# Shaping a nanobody against a homing endonuclease

How do you grip a surface that is partly oily and partly charged? The site on this target, a homing endonuclease, mixes aromatic rings and small hydrophobic side chains with lysines, glutamates and other polar groups, many of them on helices. Covering the nonpolar parts is favorable, but any polar group stripped of its water along the way needs a new partner.

Target sequence: MMMHYGYVIAYKDKPGFVLPYEYGGCCKVFSDEAKAKNEYEALKAYLEHKFVTRVKSVERRVVPRKWWFPKVLIVTTRYSDDELKSLRQIINTLHVKKVRLA

Starting nanobody: QVQLVESGGGVVQTGDSLMLSCTVSGHISDNYVTGWFRQTPRKQREFVAAIFSIDDSAIYGNSVKGRFTVSRDNAKNMVYLRMNSLKPEDTAVYFCAVIPPEDFPGVFLSGRGYWGQGTQVTVSS

Predicted structure:
């Protein structure tokens, strides 16, 4: 019986617990290891950038004003120290993992 | 519909500089990511660089960090990749792509988003 395999990007949440990295609540499963490794490099670079800058999200907010043009604000949300520790753990343990698909 | 056209590729010598352009046309939000990728016949597509439209922050792949710079001109809807200290290993077809930031980087590699047709860069020794 042929084993069918795929690849995911994963990290260690805590000792003995490997979790898939999720994009908007779903993980991506790759049939090609090289595609997974390329995704891993882009993802790792992105997470490292977020760690170094401490920027969690950036939003454009339009504030209406009664007698004037609307004010446009750039709202930046930053990681807490605890969130940065969690992000460091993800970055340090991020890897491509081969998984059995059925 | 969004269209992307890369330009600026060519044949250069080791150590030269080159600037690629990506023209983005069509209806797109004011919060998006433009990524540069490259591909050779023997390797899979490799992440090169990306720039976020909301704050112009940029990220780079390890193989190009310190040599390449991504920038954009919002008024012209253009994104640039300035490539300095070029090496033969940089020889590839270079693609630009656009997606919403919440989908980056996974959508780029899953085939979602908008992609250009690519421009060839060849670096001779």
């Amino acid at each position: 019986m042929m084993m069918h395999y795929g690849y995911v990007i994963a990290y260690k949440d805590k000792p003995g617990f490997v979790l898939p990295y999720e994009y908007g609540g779903c993980c991506k499963v790759f049939s090609d290891e090289a595609k997974a490794k390329n995704e891993y490099e882009a993802l790792k670079a992105y997470l490292e950038h977020k760690f170094v800058t401490r920027v969690k999200s950036v939003e454009r907010r339009v504030v209406p004003r009664k007698w004037w043009f609307p004010k446009v604000l750039i709202v930046t949300t930053r990681y807490s120290d605890d969130e940065l520790k969690s992000l460091r753990q993800i970055i340090n343990t991020l890897h491509v993992k081969k998984v059995r698909l059925a | 519909q969004v269209q992307l056209v890369e330009s600026g590729g060519g044949v250069v010598q080791t150590g030269d500089s080159l600037m690629l352009s990506c023209t983005v046309s069509g209806h797109i939000s004011d919060n998006y990511v433009t990524g540069w990728f490259r591909q050779t016949p023997r390797k899979q597509r490799e992440f090169v660089a990306a720039i976020f439209s909301i704050d112009d922050s940029a990220i780079y792949g390890n193989s190009v960090k310190g040599r390449f710079t991504v920038s954009r001109d919002n008024a012209k809807n253009m994104v640039y990749l300035r490539m300095n200290s070029l090496k033969p290993e940089d020889t590839a077809v270079y693609f630009c792509a656009v997606i919403p930031p919440e989908d980056f980087p996974g959508v780029f590699l899953s085939g979602r988003g908008y992609w250009g047709q690519g421009t060839q860069v060849t670096v001779s020794s």

Residues are numbered sequentially along each chain, not by an antibody scheme. All the structures and outcomes here are computed, not measured, with each candidate judged at its modelled interface. The starting nanobody has no reliable predicted placement on the target.

## Ser57Gly and Pro105Lys

With Ser57Gly in the binder's CDR2 loop and Pro105Lys in its CDR3 loop, this candidate ranks lower than the start. Both edits can loosen a backbone, and the lysine adds a positive charge. Neither design docks convincingly, however, so contacts cannot explain the difference. The edits are dropped.

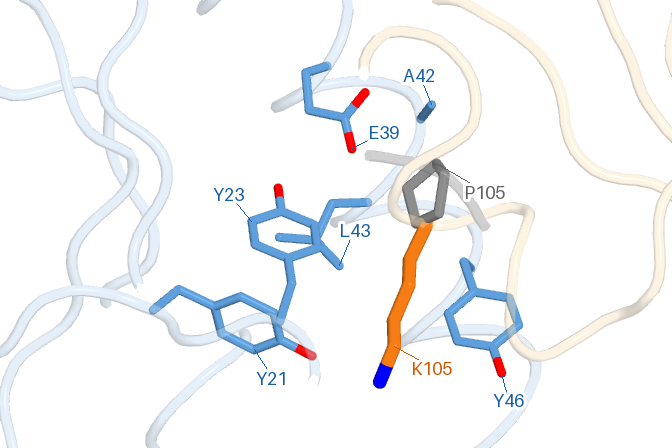
Pro105Lys, with the old side chain in gray, the new one in orange and target residues, including Tyr23, Leu43 and Tyr46, in blue. The close-ups each come from a single predicted structure, whose polar contacts are dashed; only those that persist from model to model count as bonds in the text.

## Pro105Asp

Pro105Asp alone is predicted to bind more weakly than the start. It replaces the rigid, nonpolar CDR3 proline with a small acid. Again the placement is too uncertain to supply a reason, and the starting sequence remains the best design so far.

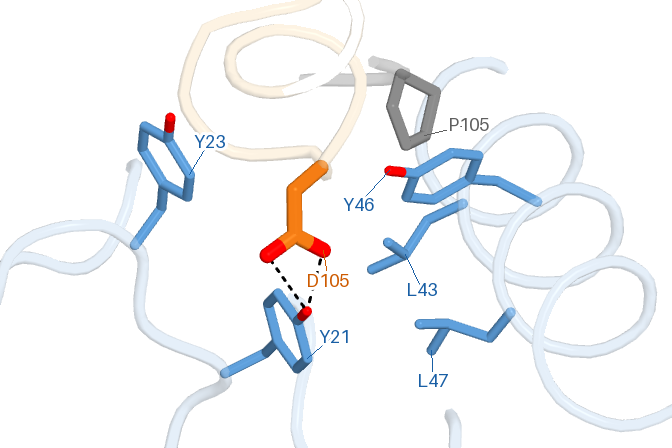
Pro105Asp near target Tyr23, Leu43 and Tyr46, with the old binder laid onto the new pose.

## Asp55Pro

Asp55Pro, in CDR2, makes predicted binding far stronger. The nanobody now takes up a definite position, with Pro55 resting against the target's His49, Thr53 and Val55. Proline may help by stiffening the loop and by offering a nonpolar ring in place of a charge that is costly to bury. The edit is carried forward.

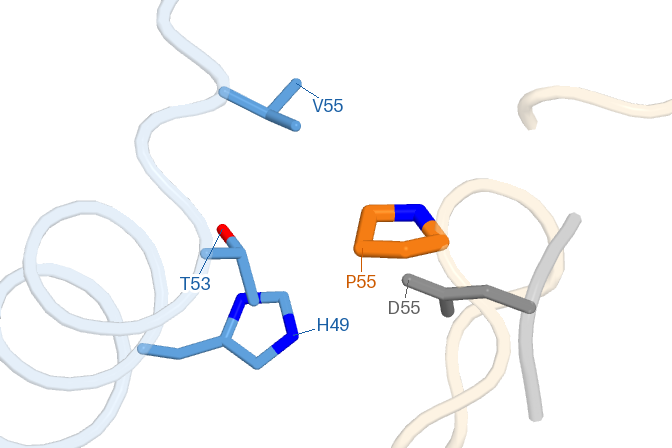
Asp55Pro with target His49, Thr53 and Val55, the old binder superimposed on the new pose.

## Ser57Arg and Phe108Leu

Adding Ser57Arg in CDR2 and Phe108Leu in CDR3 gives a candidate that ranks higher. Ser57 already hydrogen-bonds to target His49. Arginine keeps that bond, and its longer side chain also lies against His49 and Val52. Leu108 touches target Asn38 and Glu39, just as the phenylalanine does.

The arginine's extra packing is a plausible source of the gain, but the two edits arrive together and neither can take the credit alone. Both are kept.

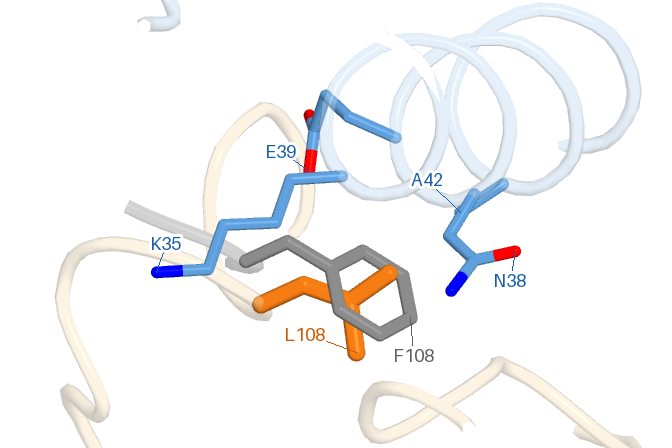
Phe108Leu beside target Lys35, Asn38, Glu39 and Ala42.

## Pro100Ala

Pro100Ala leaves predicted binding about the same. Neither residue makes a consistent contact with the target from this CDR3 position, and the loop appears to manage without this proline's rigidity. The best design so far keeps Pro100.

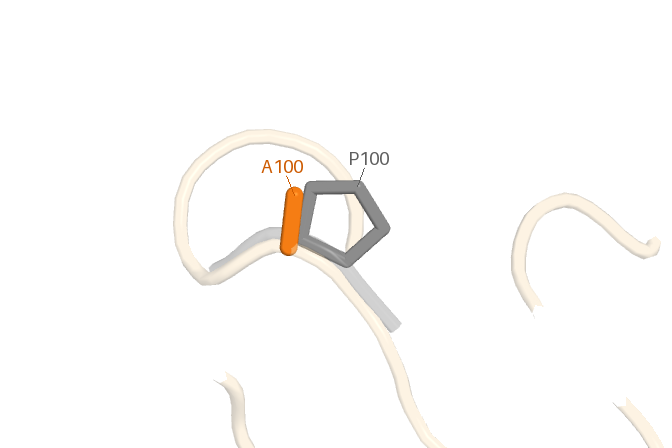
Pro100Ala, with no target residue close enough to be drawn.

## Leu108His

With Leu108His in CDR3, the nanobody is predicted to bind much more weakly. Leucine touches target Asn38 and Glu39, whereas histidine retains only Glu39. The binder's Phe104 also loses contact with target Ala42, which suggests that the flat, polar ring fits poorly and disturbs the surrounding loop. Leucine stays.

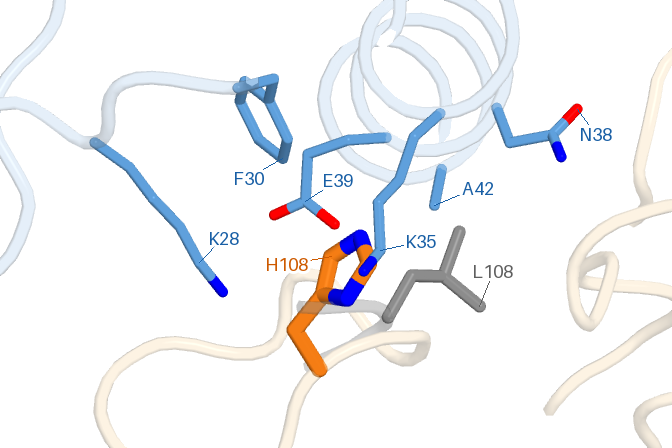
Leu108His among target residues including Asn38, Glu39 and Ala42.

## Ile99Ala, Pro101Ala, Leu109Ala and Ser110Asp

A candidate with four CDR3 edits, Ile99Ala, Pro101Ala, Leu109Ala and Ser110Asp, is predicted to bind more tightly. Where Ser110 has no lasting contact, Asp110 lies against target Lys28 and forms a salt bridge with it. Ala109 keeps the leucine's contacts with target Lys28 and Phe30 and adds Glu39, which it both touches and engages through a backbone hydrogen bond. The smaller side chain may let the loop settle closer.

Position 99 has no consistent contact either way. Ala101 only grazes target Tyr46, giving up the backbone hydrogen bond that Pro101 makes there, and binder Gly106 loses its backbone bond to Glu39. Farther off, the binder's Asp30, Gln44 and Pro55 gain packing against target Ile74, Asp32 and His49, respectively. No single edit is isolated, and all four are carried forward.

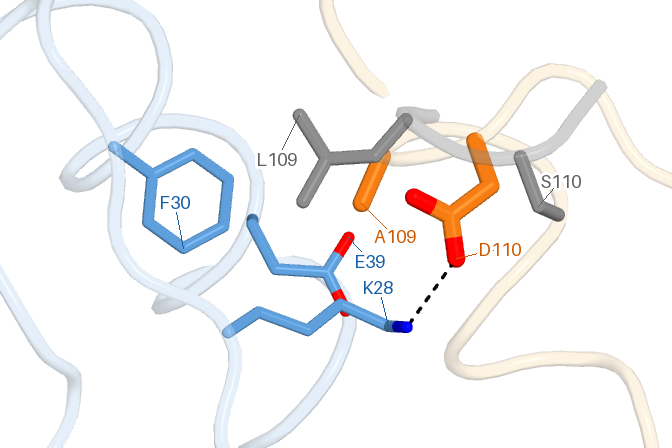
Leu109Ala and Ser110Asp with target Lys28, Phe30 and Glu39.

## Phe52Tyr

Phe52Tyr ranks far lower than the best design so far. In CDR2, Phe52 nestles against the rings of target Tyr46 and His49, but with tyrosine the nanobody can no longer be placed reliably. The only chemical difference is a hydroxyl group, so this spot probably lacks either room for it or a hydrogen-bond partner. The edit is discarded.

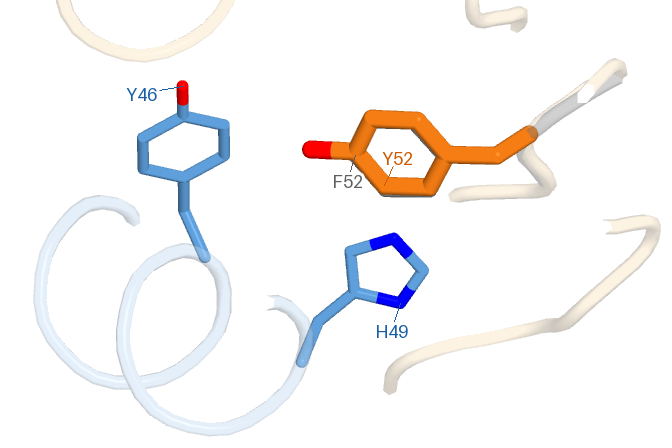
Phe52Tyr next to target Tyr46 and His49.

## Phe52Ile, Arg57Asp, Pro105Leu and Asp110Ser

Combining Phe52Ile, Arg57Asp, Pro105Leu and Asp110Ser makes predicted binding much weaker. In CDR2, the edits remove the ring facing target Tyr46 and His49 and reverse the charge beside His49. In CDR3, they replace the proline that sits against target Tyr23, Leu43 and Tyr46 and delete the acid paired with Lys28. No dependable complex emerges, so the loss cannot be divided among them. None is kept.

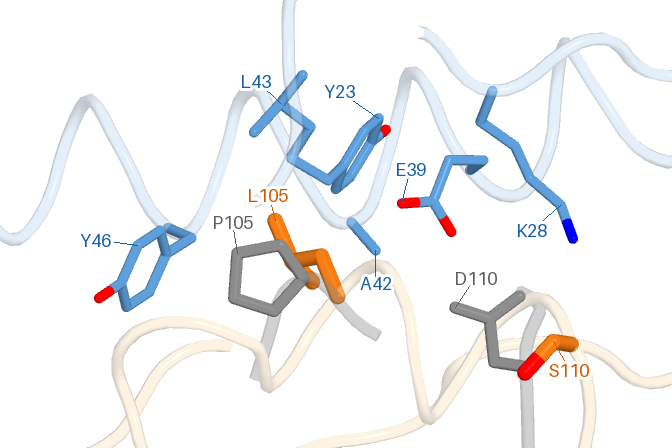
Pro105Leu and Asp110Ser with target residues including Tyr23, Lys28, Leu43 and Tyr46.

## Phe52Tyr and Pro55Gly

The CDR2 pair Phe52Tyr and Pro55Gly ranks far lower and is set aside. Glycine removes the ring that meets target His49, Thr53 and Val55, and the nanobody's position becomes uncertain. Because Phe52Tyr causes a large drop by itself, this candidate says little about the glycine.

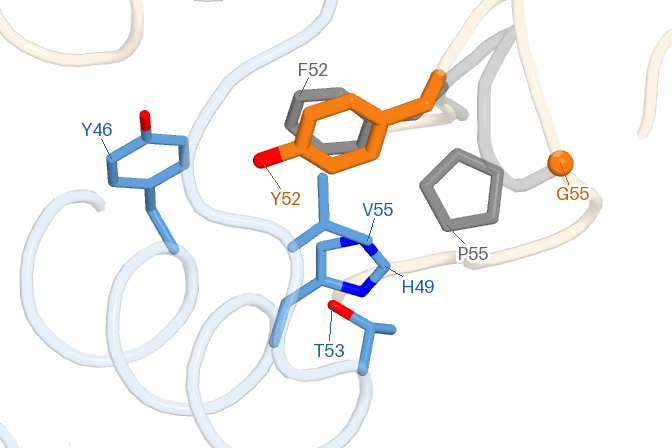
Phe52Tyr and Pro55Gly with target Tyr46, His49, Thr53 and Val55.

## Ile54Val, Ile59Val, Phe104Trp and Leu108Tyr

Ile54Val and Ile59Val trim CDR2 while Phe104Trp and Leu108Tyr enlarge CDR3, and predicted binding is far weaker. Val54 still reaches target Val58. Val59 keeps target Ala45 but loses His49, and Trp104 keeps target Tyr46 but loses Ala42.

Leu108 touches only target Asn38 in the best design so far, whereas Tyr108 also reaches Lys35 and Glu39. The binder's Phe47 picks up target Glu41 as well. Touching these charged residues apparently does not make up for a poorer fit elsewhere, though the responsible edit is unknown. All four are dropped.

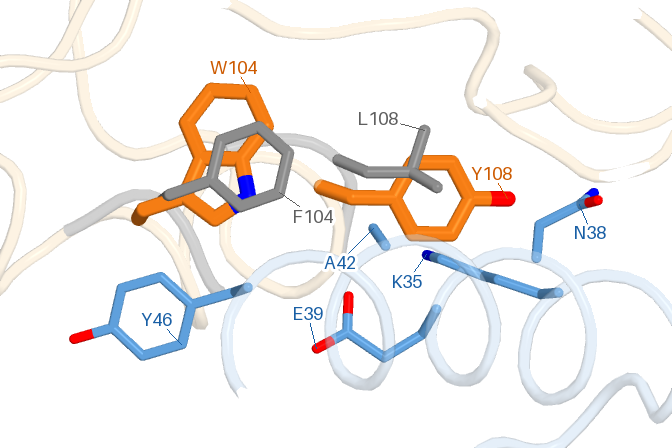
Leu108Tyr and Phe104Trp with target Lys35, Asn38, Glu39, Ala42 and Tyr46.

## Ile59Leu and Arg112Trp

Together, Ile59Leu in CDR2 and Arg112Trp in CDR3 rank much lower. Ile59 lies against target Ala45 and His49, while Arg112 has no regular partner on the target. Leucine's different branching may spoil the fit, or the bulky tryptophan may reshape CDR3. Without a trustworthy model of the new complex, both ideas remain guesses. Neither edit is retained.

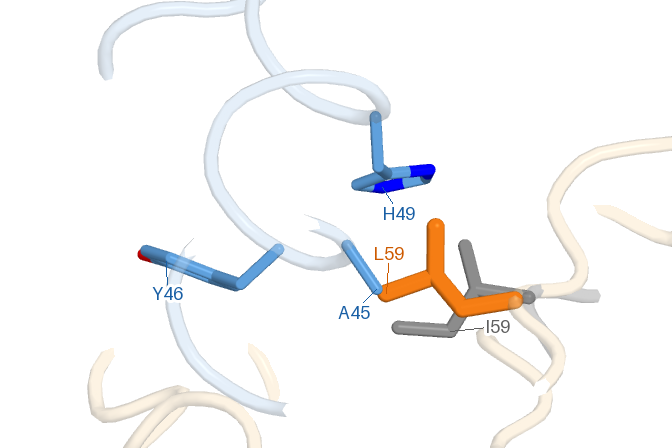
Ile59Leu near target Ala45, Tyr46 and His49, with the variant laid onto the earlier design's pose.

## Pro55Gly, Phe104Met, Leu108Phe and Asp110Glu

The candidate carrying Pro55Gly, Phe104Met, Leu108Phe and Asp110Glu is predicted to bind far more weakly. It gives up the proline beside target His49 and the aromatic ring against Ala42 and Tyr46, adds bulk beside Asn38, and lengthens the acid that pairs with Lys28. Extra flexibility could contribute, but the candidate has no settled placement in which to check this. The best design so far is unchanged.

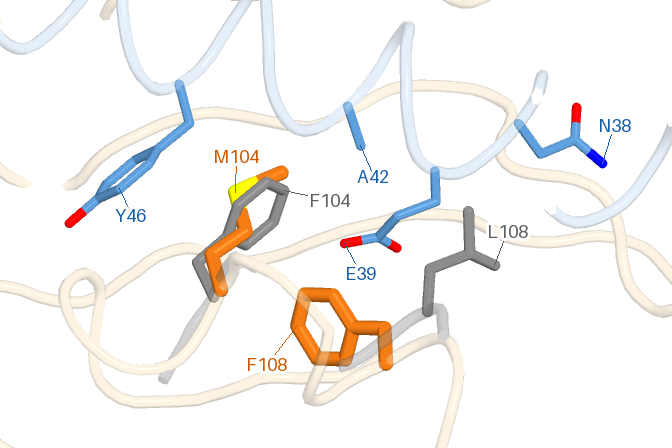
Phe104Met and Leu108Phe with target Asn38, Glu39, Ala42 and Tyr46.

## Pro105Lys

Made on its own, Pro105Lys ranks far lower. Pro105 tucks against a largely hydrophobic patch formed by target Tyr23, Leu43 and Tyr46, and the lysine version fails to dock convincingly. A compact, uncharged ring probably suits both the patch and the shape of CDR3, in keeping with the lower rank of every candidate that replaces it. Proline stays.

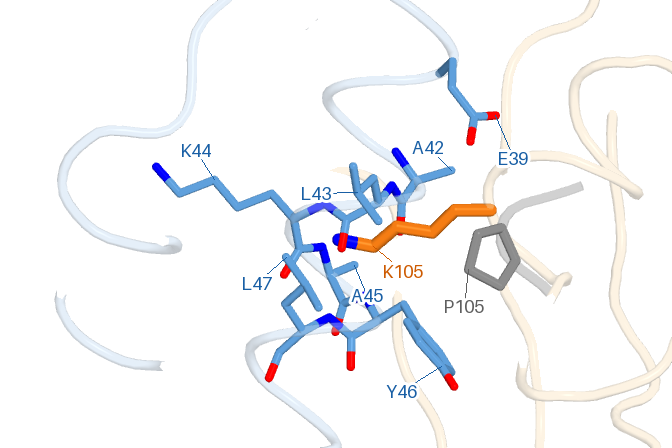
Pro105Lys near target Ala42, Leu43 and Tyr46, with the variant superimposed on the earlier design's pose.

## Pro55Gln

Predicted binding is much weaker with Pro55Gln. Where proline fits against target His49, Thr53 and Val55, glutamine merely brushes Thr53. The binder's Arg57 also loses its hydrogen bond to His49, suggesting that the proline both supplies a contact surface and holds its CDR2 neighbors in position. The edit is rejected.

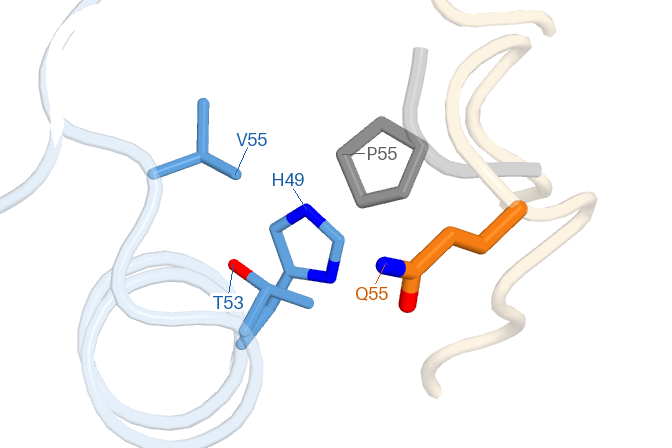
Pro55Gln beside target His49, Thr53 and Val55.

## Phe52Tyr and Pro55Lys

Pairing Phe52Tyr with Pro55Lys yields a far lower rank. Two nonpolar side chains around target His49 give way to more polar ones, and the predicted arrangement becomes unreliable. The tyrosine could account for this alone, so the lysine's share is unclear. Both edits are left behind.

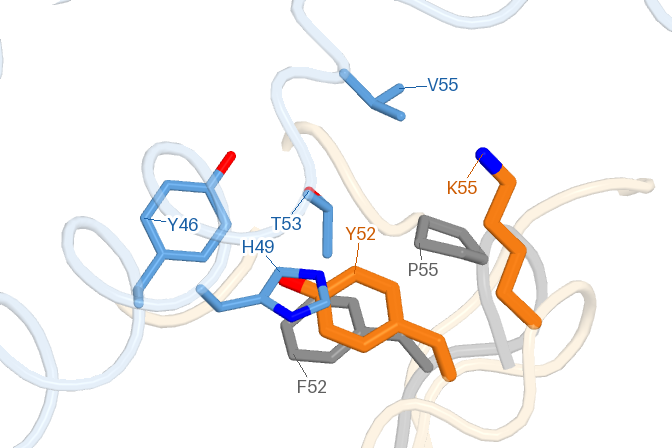
Pro55Lys and Phe52Tyr with target Tyr46, His49, Thr53 and Val55, the variant laid onto the earlier design's pose.

## Arg57Tyr and Ile59Leu

With Arg57Tyr and Ile59Leu, the nanobody is predicted to bind much more weakly. Both original CDR2 residues touch target His49, with Arg57 also reaching Val52 and Ile59 reaching Ala45. The candidate cannot be positioned with confidence, so there are no new contacts to interpret. Neither edit goes forward.

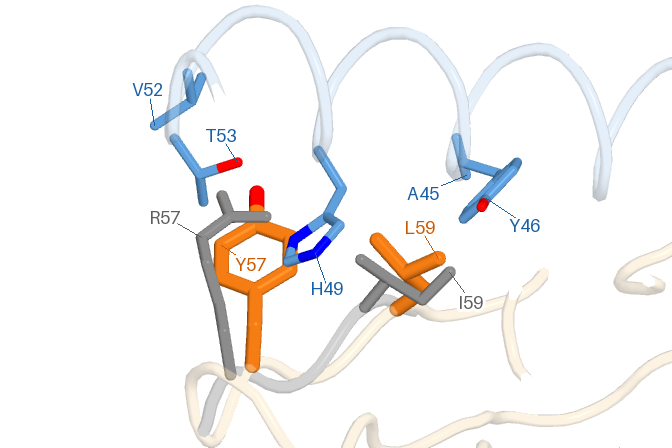
Ile59Leu and Arg57Tyr with target residues including Ala45, His49 and Val52.

## Arg57Tyr

Arg57Tyr by itself ranks far lower. Tyrosine still touches target His49 but lacks the arginine's hydrogen bond to it and its contact with Val52. Other contacts slip too: binder Phe52 loses target His49, Pro105 loses Tyr46, and Leu108 loses Asn38.

Binder Ile59 and Pro105 gain target Tyr46 and Ala42, respectively, while Asp110 ends up near the like-charged target Glu39. The stiff ring seems to shift the whole interface, so arginine is retained.

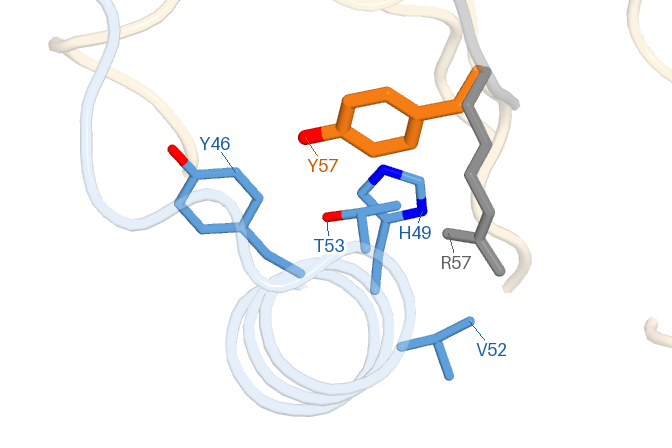
Arg57Tyr with target Tyr46, His49, Val52 and Thr53.

## The resulting nanobody

The best design overall carries Asp55Pro, Ser57Arg, Ile99Ala, Pro101Ala, Phe108Leu, Leu109Ala and Ser110Asp. It is predicted to bind far more tightly than the start, through a confidently modelled interface.

Final sequence: QVQLVESGGGVVQTGDSLMLSCTVSGHISDNYVTGWFRQTPRKQREFVAAIFSIPDRAIYGNSVKGRFTVSRDNAKNMVYLRMNSLKPEDTAVYFCAVAPAEDFPGVLADGRGYWGQGTQVTVSS

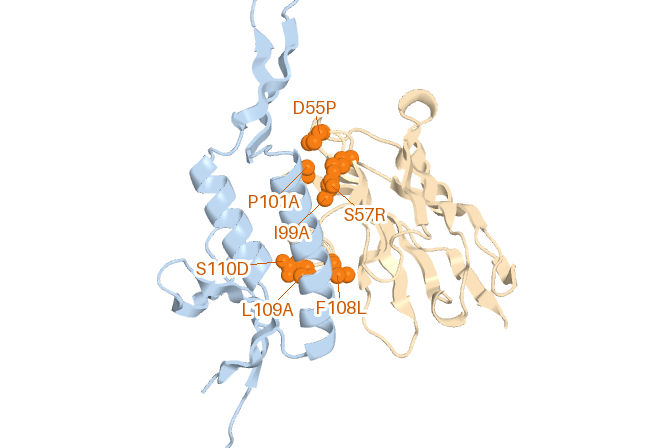
The whole final complex, with the target in pale blue, the binder in pale orange and side chains that differ from the start as orange spheres.

## What this target wants from a binder

The predictions favor close, mostly nonpolar packing around the target's helical residues Ala42, Ala45, Tyr46 and His49. In the binder's CDR2, that means a plain aromatic ring at Phe52, a rigid proline at 55, and a side chain at 57 that can hydrogen-bond to His49, with arginine also reaching target Val52. In CDR3, they favor proline at 105 and a hydrophobic leucine at 108. Single edits support each of these five positions. Ile59 and Phe104 complete the patch, though their evidence comes only from combined edits.

Around that core, the favored design pairs binder Asp110 with target Lys28 and places a small Ala109 where it forms a backbone hydrogen bond with target Glu39. These two features arrive as part of a group. Unedited residues contribute as well: Asp30 in CDR1 forms a salt bridge with target Arg60, and framework residues Gln44, Arg45 and Asn62 supply hydrogen bonds to target Asp32, Asn38 and Glu41.

The predictions disfavor charged or flexible polar replacements for the prolines at 55 and 105, tyrosine at 52 or 57, and histidine at 108. Near target Tyr46 and His49, even one added hydroxyl can sharply weaken predicted binding.